# Shaping a minibinder for an Asp23/Gls24 family protein

The target is an Asp23/Gls24 family protein from Anaerococcus, or possibly one domain of it.

Target sequence: MANNFRNGQVRIANEILDQLAIRASEEINGVHTPQANDNKLNISQNGPKSTVSQVDGKLHVNLIVNLDKNVNVKKTVKDIQENVVRVIESMTGLRVSRVNVDVPKLVF

Starting binder sequence: SKEAEERIAKLMAFHNMLVDEGLLERTPVPAEDADRALEEAEAAGEHVVAILPARNKKGEPVYIFFKLLPNQ

Folding the sequences together gives this model.
């Protein structure tokens, strides 16, 4: 991803957009975030993962998250989608047209 | 604009947080040298993930280069 650097605009790579999406998803209650007491150096294996791509000037975000077994999955996914859009658009000014959320497992 | 300045401040804080976590390293570069510095970083194989505008202690314009650190 490239920005117009010479016009004073910022440059932000997809890796940073991935981190924004991951951190935005972690703000939602029920999203599993193991790194608090886990070995920080090794892991997002069970934490959220993100792949961000740009299509027609807009961002598509694909997230993989695990959720606490006790949450309302549909509501939690909706909250994740809304918060990811809000955080990325407010911090970057880029438009997000799609946030897909895959929940491969519930964590007991 | 005020909105753009607020957005840059939030981005700077976020990237500084990633530096504090050991994921990124930051390097201030005088604004006049920014294009050359980017070319040199890319030629050296450094992974520059963000470039944000700022001012140094003297009030002069700089760009802060954020580089992705390899996994440790």
């Amino acid at each position: 991803m490239a920005n117009n650097f010479r016009n004073g605009q910022v440059r932000i790579a997809n890796e940073i957009l991935d981190q924004l999406a991951i951190r935005a998803s972690e703000e939602i209650n029920g999203v599993h975030t193991p790194q608090a007491n886990d070995n920080k150096l090794n892991i997002s294996q069970n934490g959220p993962k993100s792949t961000v791509s740009q299509v027609d000037g807009k961002l598509h975000v694909n997230l993989i998250v695990n959720l606490d077994k006790n949450v309302n999955v549909k509501k939690t996914v909706k909250d994740i989608q809304e918060n990811v859009v809000r955080v990325i658009e407010s911090m970057t000014g880029l438009r997000v047209s799609r946030v897909n959320v895959d929940v491969p497992k519930l964590v007991f | 604009s005020k909105e753009a300045e607020e957005r840059i401040a939030k981005l700077m804080a976020f990237h500084n947080m990633l530096v504090d976590e050991g994921l990124l390293e930051r390097t201030p570069v005088p604004a006049e040298d920014a294009d050359r510095a980017l070319e040199e970083a890319e030629a050296a194989g450094e992974h520059v993930v963000a470039i944000l505008p700022a001012r140094n202690k003297k009030g002069e314009p700089v760009y802060i280069f954020f580089k992705l650190l390899p996994n440790q």

Every structure and binding outcome here comes from computation, and none has been measured.

## Contacts from the binder's helices and sheet

The first step is D35E, made on the starting design, which serves as the baseline until something beats it. Asp35, in the binder's second helix, rests against target Phe5 and forms a salt bridge with target Arg6. Does this swap weaken or strengthen the predicted association?

It does neither, so Asp35 stays. The longer glutamate keeps the charge but makes no lasting contact with the target, which suggests that the salt bridge contributes little.

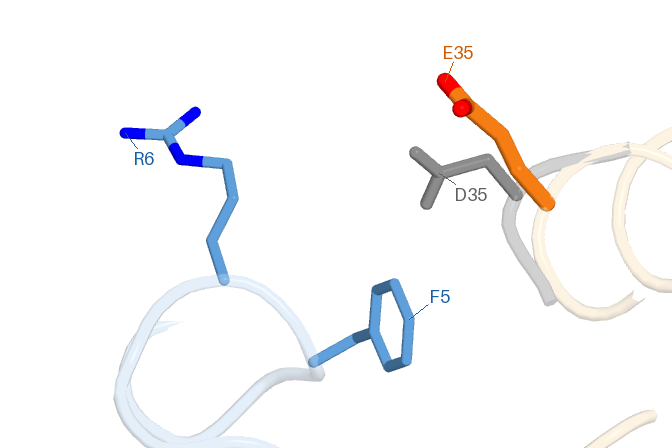
D35E beside target Phe5 and Arg6, with the old side chain in gray, the new one in orange and the target's residues in blue. These views use one predicted model apiece and draw its polar contacts as dashes; the discussion ignores those that don't recur across predictions.

Arg7, in the binder's first helix, lies across target Ser90, Met91, Thr92 and Gly93. Where does the prediction put R7N: stronger binder, weaker binder or no change?

Weaker binder, and the swap is dropped. Asn7 reaches only target Met91. Arginine's length probably lets it cover the end of this target helix in a way that a short amide cannot.

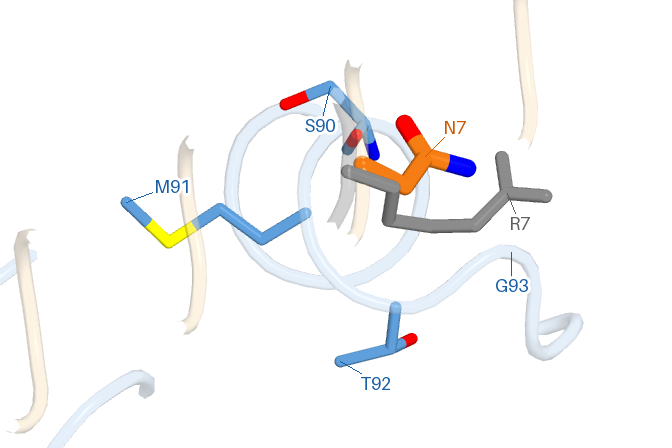
R7N with target Ser90, Met91, Thr92 and Gly93.

Ile51, on the binder's second strand, touches target Phe5 and Arg11, and its backbone hydrogen-bonds to that of Arg11. Suppose you need predicted binding at least as good as the baseline's. Does I51Y clear that bar?

Yes, it matches the baseline, though without replacing it. Tyr51 gives up those contacts and leans on target Gln9 instead. The new contact may compensate, but it does not clearly explain why the loss costs nothing.

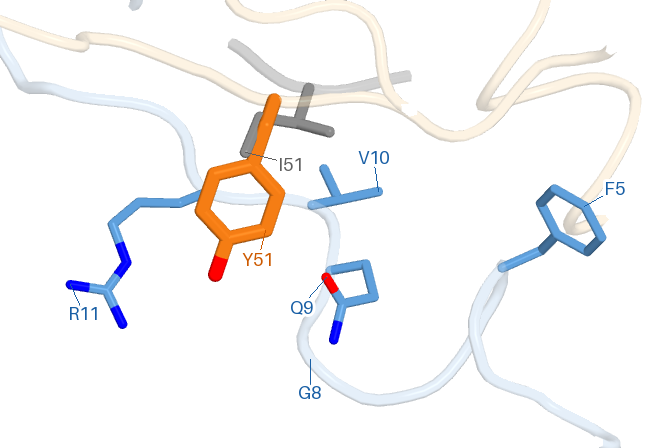
I51Y among target Phe5, Gly8, Gln9, Val10 and Arg11.

## The face of the binder's first helix

Binder Met17 only grazes target Arg23. Up, down or flat: how does M17K affect predicted binding?

Up, and Lys17 joins the baseline. It places a positive charge near the equally positive target Arg23, which would ordinarily be unfavorable, so the contacts do not explain the gain.

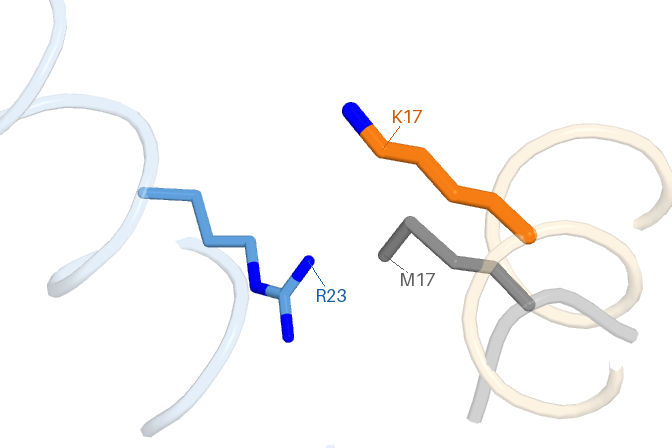
M17K next to target Arg23.

Lys2 sits at the start of the same binder helix and has no persistent contact with the target. Is K2P expected to weaken or strengthen the association?

Neither, and the baseline keeps Lys2. Pro2 does not engage the target either. Proline is often tolerated in a helix's first turn, where its missing backbone hydrogen is not needed, and that may be the case here.

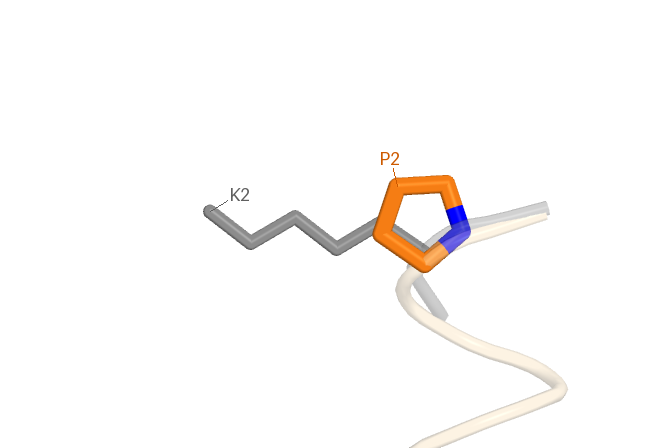
K2P, with no target residue near enough to be drawn.

Binder Phe14 nestles among Ile16, Gln19, Leu20 and Arg23 on a target helix. Would you sort F14L as a stronger binder, a weaker binder or no change?

A far weaker binder in the prediction, so Phe14 stays. The variant cannot be placed on the target with confidence. Leucine is also hydrophobic, so the size and flat shape of the ring are probably what this surface requires.

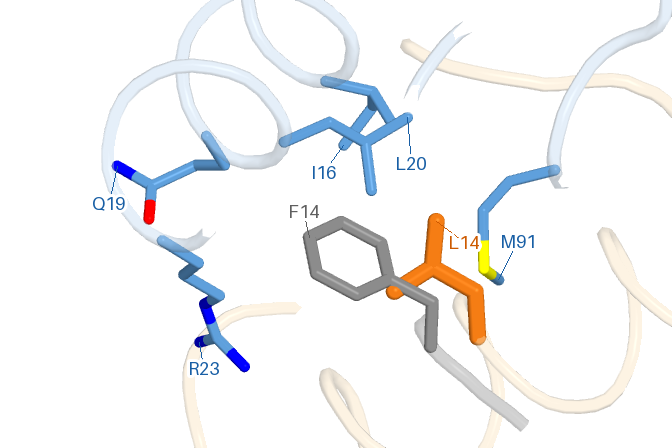
F14L with target Ile16, Gln19, Leu20, Arg23 and Met91.

The next step, R7V, returns to binder Arg7 and its hold on the target from Ser90 to Gly93. Is this variant predicted to bind at least as well as the baseline?

No, it falls far short and is set aside. Val7 touches only target Thr92, while binder Phe14 picks up target Met91. Like asparagine, valine seems too short to span the patch, and its branching near the backbone may also suit the helix poorly.

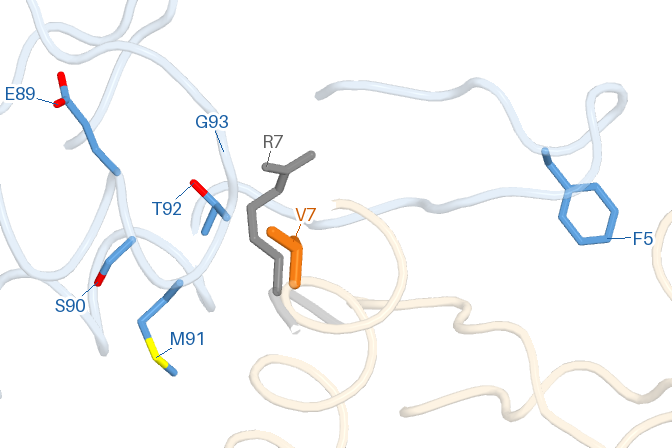
R7V with target Phe5 and the stretch from Glu89 to Gly93.

Binder Glu21, late in the first helix, forms a salt bridge with target Arg23. Does E21P send modelled binding up or down, or leave it flat?

Sharply down, and Glu21 is kept. No reliable bound arrangement emerges for the variant. Proline removes the charge and probably distorts the helix too, and this swap alone cannot separate the two effects.

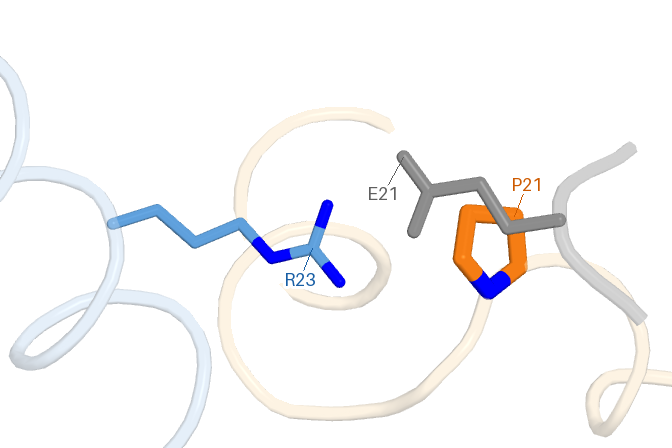
E21P near target Arg23, with the variant laid onto the earlier design's pose.

## The strand pairing and the binder's tail

Val49, on the binder's second strand, makes a backbone-to-backbone hydrogen bond with target Ala13 and sits against target Ala13 and Ile16. Does V49L weaken or strengthen the computed association?

It strengthens it, and Leu49 is carried forward. Leucine keeps those contacts and also reaches target Glu15. Elsewhere, binder Leu23 and Leu68 meet target Leu41, and binder Asn71 meets target Lys40. Meanwhile binder Phe14 loses touch with target Ile16, binder Glu42 loses its salt bridge to target Arg11, and binder His47 loses its hydrogen bond to target Glu15. The longer side chain may fill the space better, but with so much shifting, no single contact can take the credit.

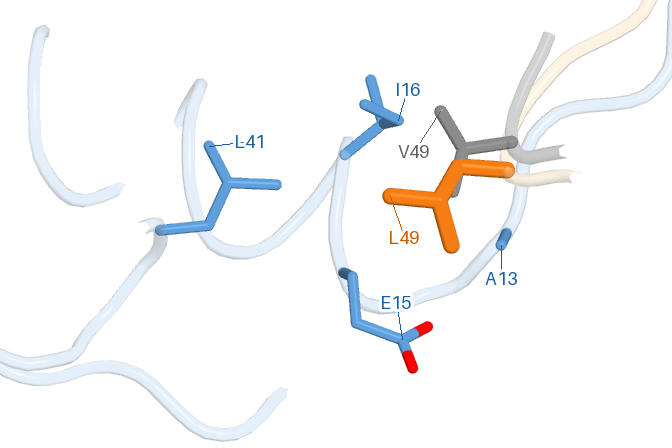
V49L with target Ala13, Glu15, Ile16 and Leu41.

Asn71, in the loop at the binder's tail, now touches target Lys40 and hydrogen-bonds to it. Which predicted bin does N71Y belong in: stronger, weaker or no change?

No change, so Asn71 remains. Tyr71 finds no stable partner on the target, which suggests that the link to target Lys40 is dispensable.

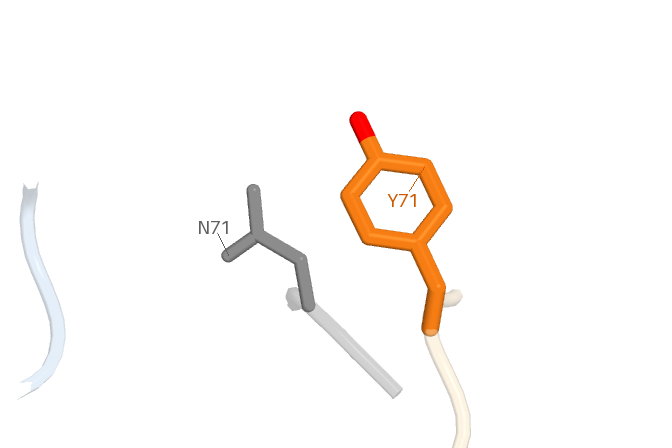
N71Y, with the old binder laid onto the new pose and no target residue close enough to draw.

I51L revisits binder Ile51, which lies against target Phe5 and Arg11 and pairs with the backbone of Arg11. If the bar is the baseline's predicted binding, does this variant clear it?

No, it falls short, and Ile51 stays. Leu51 keeps the same partners and the hydrogen bond, so the contacts do not account for the drop. Isoleucine and tyrosine both favor strands more than leucine does, which could fit both results here, although tyrosine was tried on an earlier baseline.

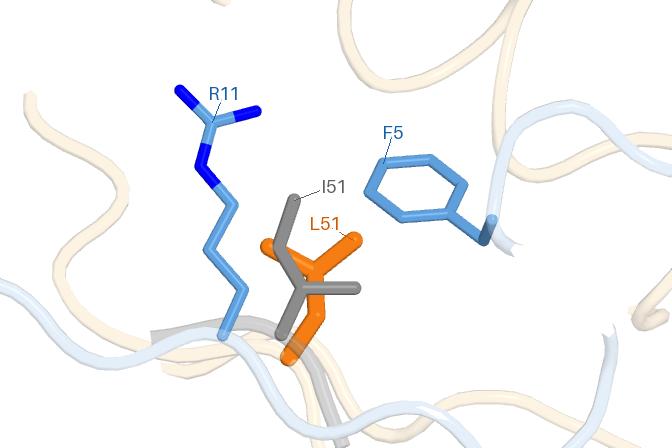
I51L beside target Phe5 and Arg11.

## The target's N-terminal stretch and adjoining helix

His15, in the binder's first helix, rests on target Ile16. With H15L, is predicted binding up, down or flat?

Up, and Leu15 enters the baseline. It touches the same target Ile16, while binder Leu11 loses contact with target Met91. An aliphatic side chain is probably a better neighbor for isoleucine than a polar ring.

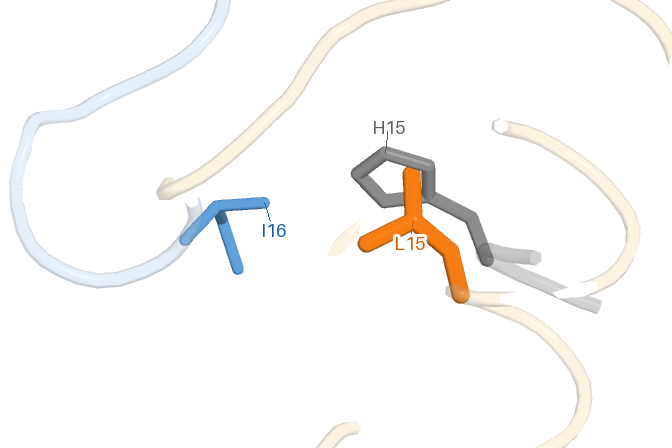
H15L against target Ile16.

Tyr63, on the binder's third strand, touches target Phe5 and Gly8 and hydrogen-bonds to their backbone. Does Y63N weaken or strengthen the modelled association?

It does neither, and the baseline retains Tyr63. Asn63 has no steady hold on the target, and binder Ala34, Leu38 and Ile51 all lose target Phe5, while binder Pro53 gains target Gln9. This hints that enclosing Phe5 is optional.

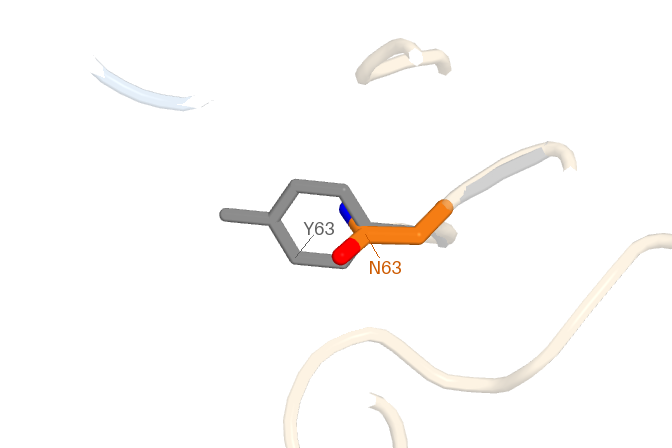
Y63N, with the old binder laid onto the new pose and no target residue within drawing range.

Leu11, in the middle of the binder's first helix, presses against target Ile12. Is L11N predicted to give a stronger binder, a weaker binder or no change?

A much weaker binder, so Leu11 stays. The variant has no trustworthy position on the target. The likely cause is that a polar amide is costly to bury against a hydrophobic side chain that offers it no hydrogen bond.

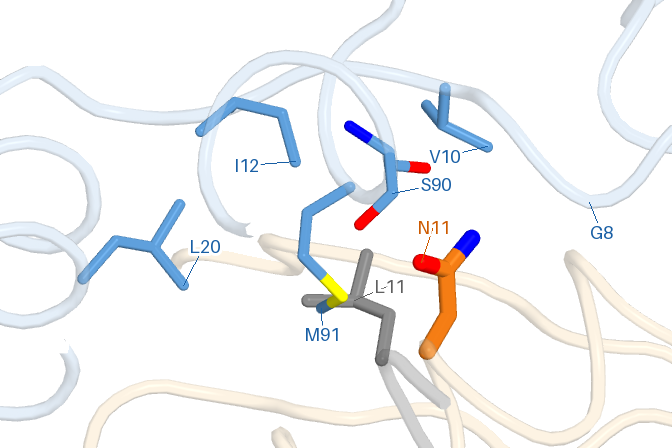
L11N with target Gly8, Val10, Ile12, Leu20, Ser90 and Met91.

L15Y changes binder Leu15, which lies against target Ile16. Is this variant expected to bind at least as well as the baseline?

No, it misses by a wide margin, and Leu15 is kept. Its placement on the target is too uncertain to read contacts from. Since histidine also trails leucine here, the site seems to prefer a nonpolar chain to a polar ring, and tyrosine may be too bulky as well.

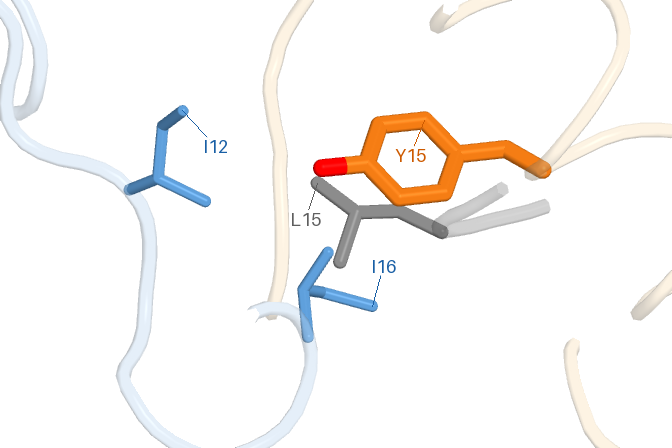
L15Y with target Ile12 and Ile16.

E21A replaces binder Glu21, the salt-bridge partner of target Arg23. Up, down or flat: where does computed binding go?

Down, so Glu21 remains. Ala21 makes no lasting target contact, although binder Lys10 and Phe14 now touch target Met91. Alanine suits helices, so this drop points to the lost salt bridge, and the larger drop with proline plausibly adds damage to the helix.

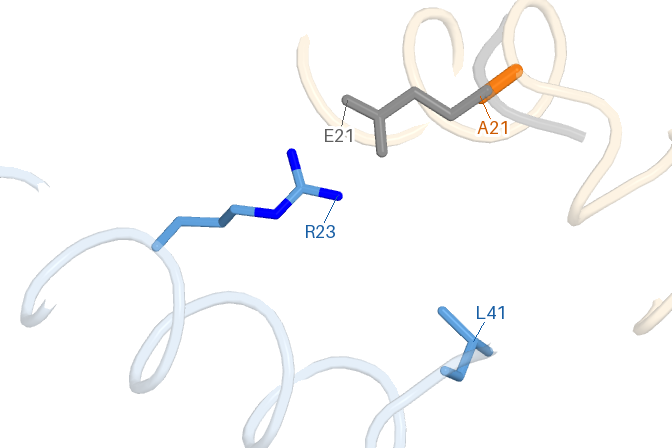
E21A with target Arg23 and Leu41.

## The interface as a whole

The best design carries M17K, V49L and H15L. It is predicted to bind far better than the starting design, and its interface is modelled with confidence.

Final binder sequence: SKEAEERIAKLMAFLNKLVDEGLLERTPVPAEDADRALEEAEAAGEHVLAILPARNKKGEPVYIFFKLLPNQ

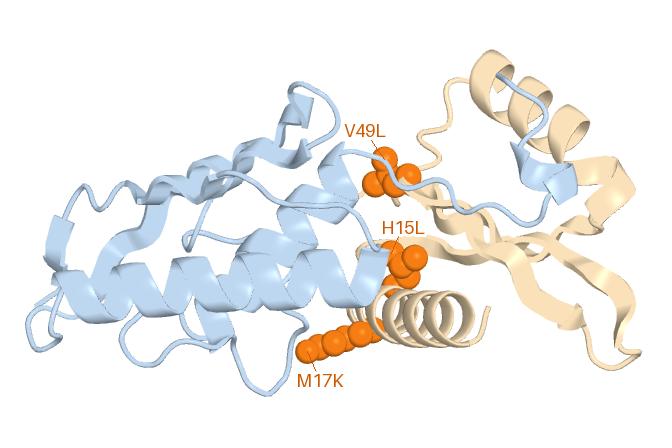
The final complex, with the target in pale blue, the binder in pale orange and the side chains that differ from the start as orange spheres.

The predictions favor a hydrophobic face on the binder's first helix: Leu11 against target Ile12, aromatic Phe14 against target Gln19, Leu20 and Arg23, and Leu15 against target Ile16. On either side, they favor a long Arg7 spanning target Ser90 to Gly93 and an acidic Glu21 paired with target Arg23. Lysine is preferred to methionine at binder position 17, for unclear reasons.

On the binder's second strand, the favored design pairs its backbone with target Arg11 and Ala13. Leucine does better than valine at position 49, yet worse than isoleucine at position 51. Binder positions 2, 35, 63 and 71 tolerate the swaps tried, even where a salt bridge or hydrogen bond disappears.

The changes the predictions most disfavor lie in the binder's first helix: a short side chain at 7, a polar one at 11, loss of the ring at 14, a bulky polar ring at 15, and loss of the acid at 21, above all to proline.